Substitutions in an antibody Fv modelled against a RelE/ParE family toxin

The surface that the binder covers on this bacterial toxin, a RelE/ParE family member from a type II toxin-antitoxin system, is made mostly of loops, with a short stretch of helix and a little strand. The binder is an antibody Fv, and residues are numbered sequentially along each chain. All structures and outcomes here are computed, so any change in binding is a prediction and not an experimental result.

Target sequence: MHFKDSKAQLFWLSLGSKQGLYPGIARILMRKLRMLDAARQLYDLREPPGNKFKALHGDRRGQFSIRVNAQYRICFNWSEEGARNIEVLDYHH

Starting Fv: VH: EVQLVESGGGLVQPGGSLRLSCAASGFTFIDYEIHWVRQAPGKGLEWVAGISPVMSETYYADSVKGRFTISADTSKNTAYLQMNSLRAEDTAVYYCARGDYLSNNQLAYWGQGTLVTVSS VL: DIQMTQSPSSLSASVGDRVTITCRASQFVSNSKLAWYQQKPGKAPKLLIYGASNLQSGVPSRFSGSGSGTDFTLTISSLQPEDFATYYCQQAYSNPLTFGQGTKVEIK

Predicted starting complex, target first:
Amino acid sequence: MHFKDSKAQLFWLSLGSKQGLYPGIARILMRKLRMLDAARQLYDLREPPGNKFKALHGDRRGQFSIRVNAQYRICFNWSEEGARNIEVLDYHH
Amino acid sequence: EVQLVESGGGLVQPGGSLRLSCAASGFTFIDYEIHWVRQAPGKGLEWVAGISPVMSETYYADSVKGRFTISADTSKNTAYLQMNSLRAEDTAVYYCARGDYLSNNQLAYWGQGTLVTVSS
Amino acid sequence: DIQMTQSPSSLSASVGDRVTITCRASQFVSNSKLAWYQQKPGKAPKLLIYGASNLQSGVPSRFSGSGSGTDFTLTISSLQPEDFATYYCQQAYSNPLTFGQGTKVEIK
């Protein structure tokens, strides 16, 4: 997995143990990152429906996202090597 | 190696129909958008249609809406452009193309093109 | 729809010359969604520049891109015989995807 977001990279490399980086969502975020790592093709991320898998627009056209919760999403590019340029985005407000 | 090969071009009368094919290989077909871009003789490039199999979405230029239908058969790794009610202004070389994340999903891979001629 | 207007429509230049082609968008285009293509007669377009200024793999370093917002530029620092072609800018910021009308570069 390739990260653009250094905070998310640190969290991932710690195997989710640095829970203070993402207070209140560490377990869910780690689960979603594991789904991203395990996906063999982009299509796999359409399941489960709670992922709310979508293609992004405008500046992020060509990128995709999956839902962490009502406030957070994971944004990424997709390649034959899997997810790249991973960011954890805060959609608060 | 990513490859895209167009076929199905030819001579057709105005009001007629043709179906173009874009046979793809060397990548996970369902994961990528496929686009059709055309070029009339001596003219510039015009985007025509796109399909995202993963999102189950299709997109069309206003000039072809209602007349052209893009589709994909993922079991055959092939995209199609069904062209109906053809007009003289649809005469062009038709390219299929695919994006790449390394180029911000811009069209890095192109087929050789197939010529469509609409003439009485 | 975002209209892309290139200037000039054609030019002639000598080997070794610096060539500049401009592209103007009718409305804002994010740099990450502006591309330049080269097309030689009888061939499919080839991606040269993505994200306004990033060189596609395998493209010679004499090509460069710049600009932002509505005004973008492709520069060839030292024109070579193999650079005679037509060049297109293209936006992928919003549908429909649109190309400039093209700039034909002829070598003297």

In the starting model, VH T28, I30, D31 and Y32 meet the target's Q41, L42, Y43, W78 and E80, while VH V54 and M55 rest against the patch around its F53. VH E33 forms a salt bridge with target R61, and VL covers the loop carrying G58, D59 and R61. Each mutant is compared with the parent, meaning the best design so far. Below, binder residues are marked VH or VL, and their partners belong to the target.

VL N95H is a much poorer predicted binder than the parent. The asparagine, in CDR-L3, only grazes R61, and the mutant cannot be placed with confidence. So light a contact does little to explain the loss.

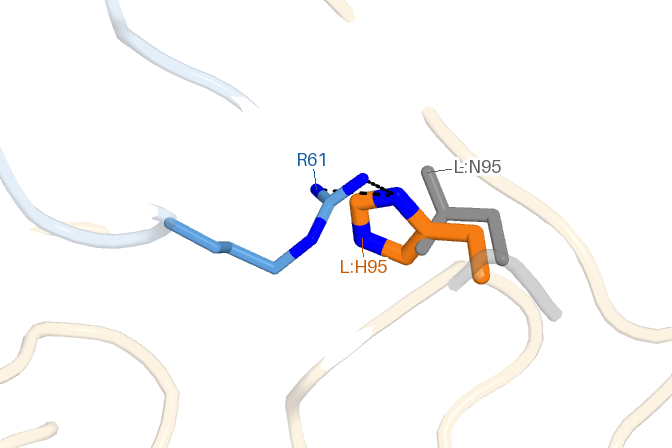
VL N95H beside target R61, with the old side chain gray, the new one orange and target residues blue. Throughout, dashed lines are the polar contacts of just the one model drawn; the description keeps to bonds found in a majority of the models.

VH E33Y/V54M scores far below the parent and yields no reliable pose. VH E33 supplies the salt bridge to R61, which tyrosine cannot form. VH V54 packs against L42, Y43 and F53 and hydrogen-bonds to R46 through its backbone, in a space that may not suit the longer methionine. Either substitution could be responsible.

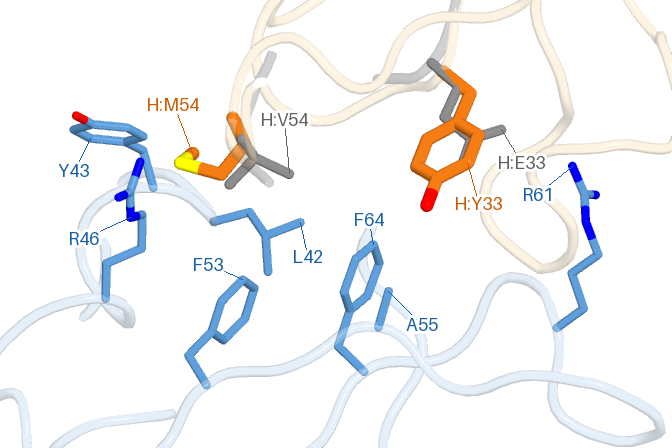
VH E33Y/V54M laid onto the parent's pose, near target L42, Y43, R46, F53 and R61.

VL N95S is predicted to diminish binding sharply, again leaving the pose uncertain. Since both a larger and a smaller polar residue fare badly, asparagine may matter more for the shape of CDR-L3 than for its glancing contact with R61.

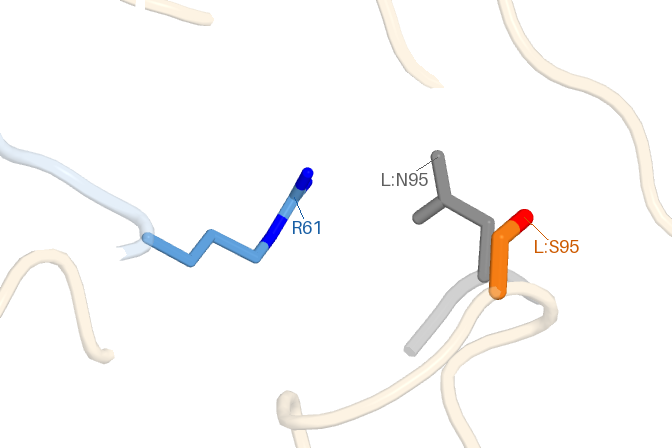
VL N95S beside target R61.

With VH Y101L, the modelled interface deteriorates. This CDR-H3 tyrosine only brushes N77 and W78 in the parent, and the mutant has no dependable pose to compare. Leucine may cover this surface less well than a broad aromatic ring.

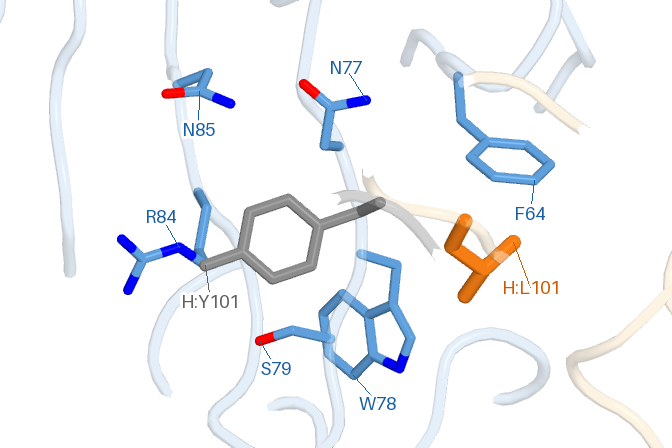
VH Y101L near target F64, N77, W78, S79, R84 and N85.

VH Y32S scores level with the parent, which is retained. Tyrosine packs against E80 and hydrogen-bonds to it, whereas serine makes no lasting contact. Elsewhere, VH M55 gains packing on F64, and VL S30 trades its hydrogen bond to D59 for packing. The tyrosine's contacts appear dispensable or readily offset.

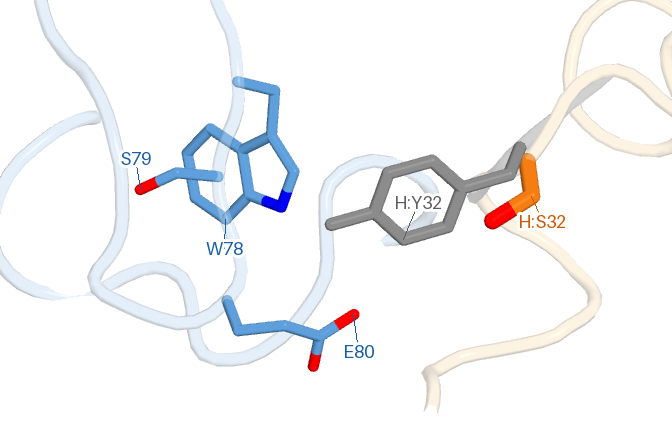
VH Y32S near target W78, S79 and E80.

VH M55I/VL S30A is markedly inferior by the score, with no trustworthy pose. The flexible methionine lies across F53, K54 and A55, a surface that branched isoleucine may follow poorly. Alanine, meanwhile, lacks the hydroxyl with which VL S30 bonds to D59. The two effects cannot be separated.

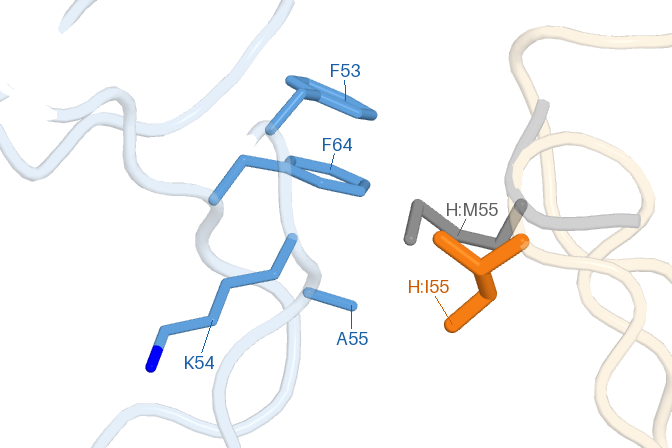
VH M55I, from the double mutant, against target F53, K54, A55 and F64.

VH D31E is a far poorer predicted binder, and its position on the target is unresolved. Aspartate packs against Q41 and L42 and hydrogen-bonds to W78 and to the backbone of L42 and Y43. Glutamate keeps the charge but adds a methylene, which probably carries the carboxylate past these closely spaced partners.

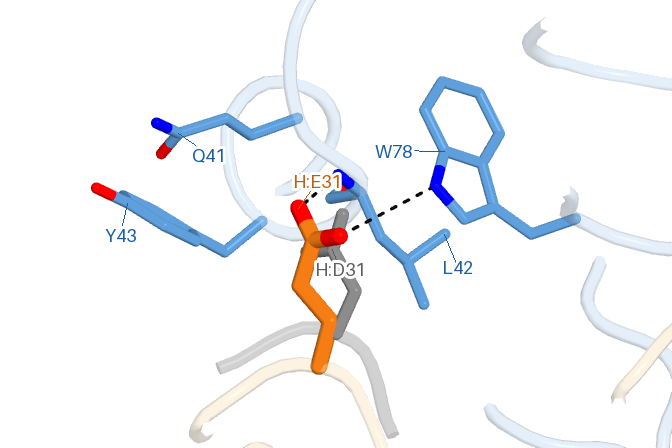
VH D31E among target Q41, L42, Y43 and W78.

VH S56D/VL A92S is predicted to boost binding and becomes the parent. VL A92 barely reaches R61, whereas the serine hydrogen-bonds to it through its own backbone. VH position 56 stays at the fringe of R46, although aspartate may add some attraction to that positive charge. Neither substitution can be credited alone.

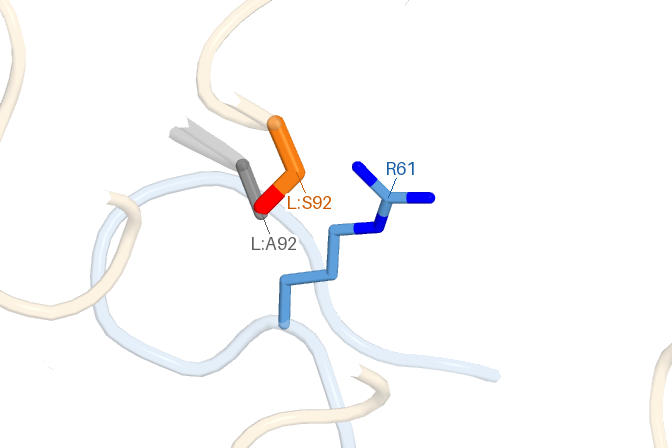
VL A92S, from the double mutant, beside target R61.

VH D31L/VL L97F scores well below this parent, and no pose is convincing. Leucine removes a negative charge that sits close to E80, but it also gives up the aspartate's hydrogen bonds to W78 and the L42 and Y43 backbone. VL L97 hardly touches R61, though phenylalanine could crowd that region. The lost bonds are a plausible cause, but the pairing leaves this open.

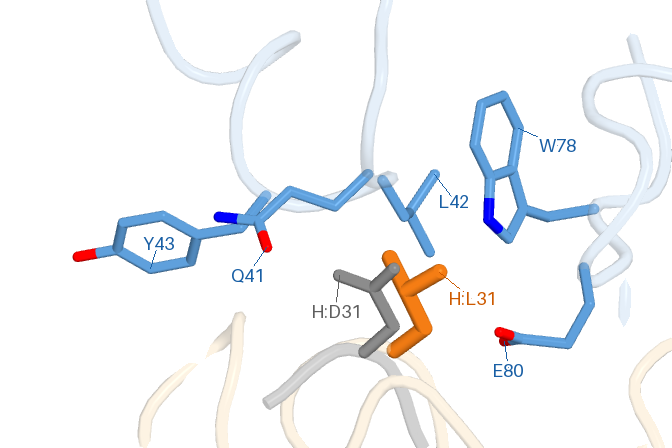
VH D31L, from the double mutant laid onto the parent's pose, among target Q41, L42, Y43, W78 and E80.

VH S103I is superior by the score and is carried forward. Neither residue makes steady contact with the target, and VL K33 loses its hydrogen bond to the R61 backbone, so the contacts do not explain the gain. An effect on the conformation of CDR-H3 is possible.

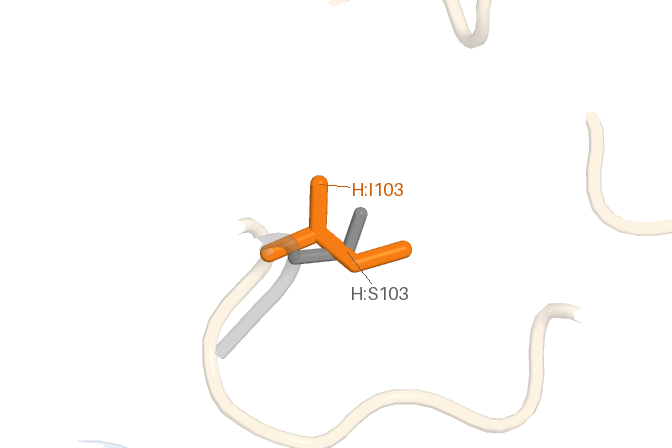
VH S103I, with no target residue close enough to be drawn.

VL N31S leaves predicted binding essentially unchanged and is not kept. This fits a CDR-L1 position where neither asparagine nor serine engages the target consistently.

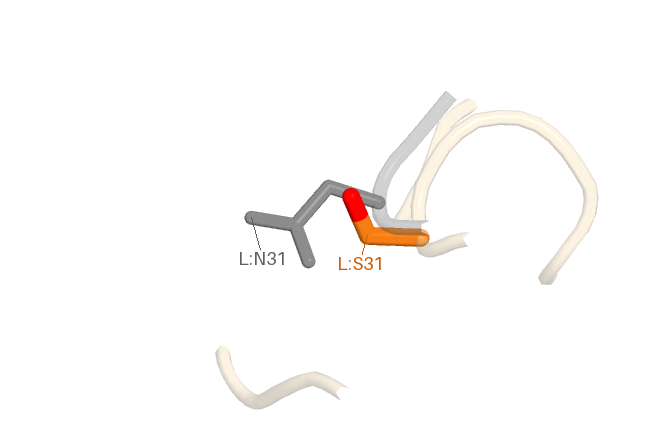
VL N31S, with no target residue near enough to show.

VL S30T scores on a par with the parent, which stays. Serine hydrogen-bonds to D59, while threonine only skims it, suggesting that this bond contributes little.

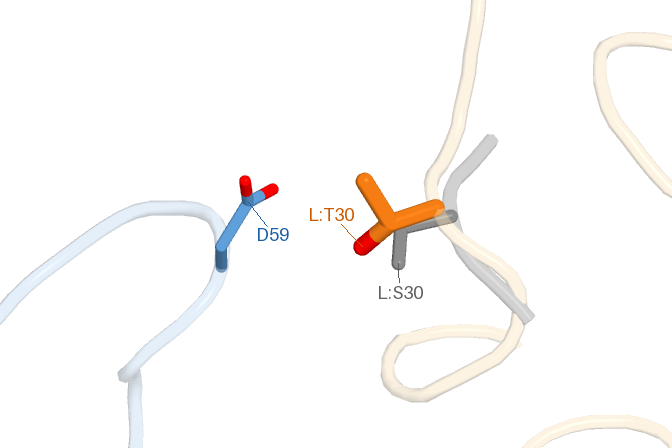
VL S30T beside target D59.

For VH Y101L/VL S32P, the modelled interface deteriorates severely. In the current parent, VH Y101 packs on G62, F64 and W78 and bonds to N77 through its backbone; leucine keeps only the F64 and W78 contacts. Proline loses the slight touch of VL S32 on D59. VL gains some contacts with D59 and R61, but VH T28 leaves Q41 and VH Y32 loses a bond to the E80 backbone. The earlier result for VH Y101L alone suggests that it contributes, and the rigid proline may add to the cost.

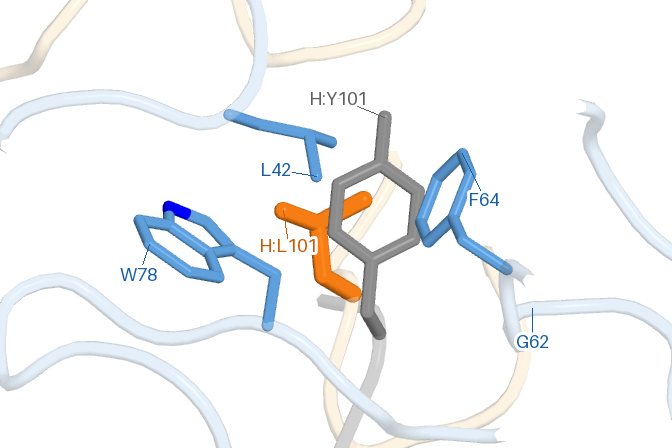
VH Y101L, from the double mutant, against target L42, G62, F64 and W78.

VH I30D is predicted to diminish binding greatly. Isoleucine packs on the Y43 ring, whereas aspartate gives up that contact and scarcely reaches Q41. The backbone bond from VH V54 to R46 also disappears. A short, charged side chain seems ill suited to this aromatic surface.

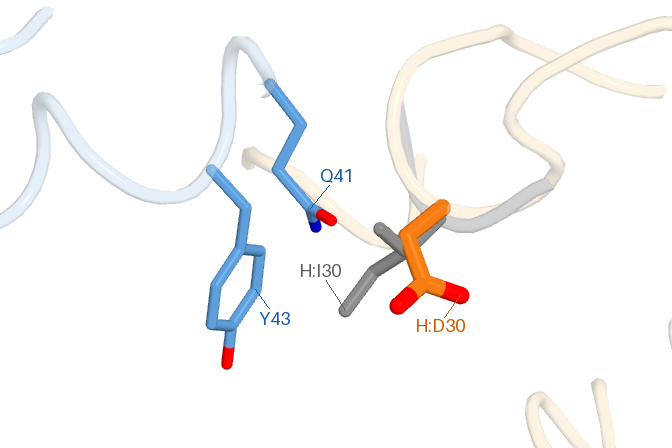
VH I30D near target Q41 and Y43.

VL K33Q scores far above the parent and replaces it. Lysine bonds to the backbone of G58 and D59 and packs on D59 and R61. Glutamine concentrates on R61, packing against it and bonding to its backbone. VH N105 also gains packing and a backbone bond with R61, although VL S92 loses its bond there, VH L102 leaves N77, and VL S30 shifts from bonding to packing with D59. A neutral amide plausibly suits the arginine better than a second positive charge.

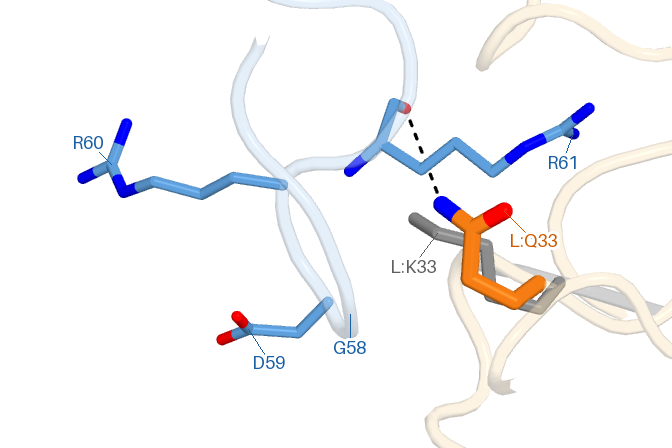
VL K33Q beside target G58, D59, R60 and R61.

The best design overall therefore carries VH S56D/S103I and VL K33Q/A92S. It is a much better predicted binder than the starting Fv, and its interface is modelled with confidence.

Final Fv: VH: EVQLVESGGGLVQPGGSLRLSCAASGFTFIDYEIHWVRQAPGKGLEWVAGISPVMDETYYADSVKGRFTISADTSKNTAYLQMNSLRAEDTAVYYCARGDYLINNQLAYWGQGTLVTVSS VL: DIQMTQSPSSLSASVGDRVTITCRASQFVSNSQLAWYQQKPGKAPKLLIYGASNLQSGVPSRFSGSGSGTDFTLTISSLQPEDFATYYCQQSYSNPLTFGQGTKVEIK

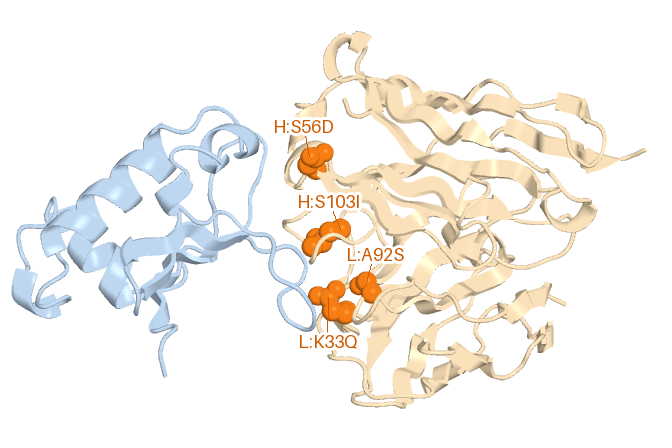
The final complex, with the target pale blue, the binder pale orange and side chains that differ from the start shown as orange spheres.

Against this target, the predictions favor a short carboxylate at VH 31 for the L42 and Y43 backbone, a hydrophobic residue at VH 30 for Y43, and tyrosine at VH 101 against F64 and W78. Around target R61, they favor neutral glutamine at VL 33 and asparagine at VL 95. The VH E33 salt bridge and the packing of VH V54 and M55 around F53 appear worth preserving, though these were changed only in double mutants. VH I103 and the VH D56/VL S92 pair also help, while VH 32 and VL 30 and 31 tolerate the small polar replacements tried. The models argue against lengthening VH D31, placing an acid at VH 30, exchanging VH Y101 for leucine, and setting lysine beside the target's R61.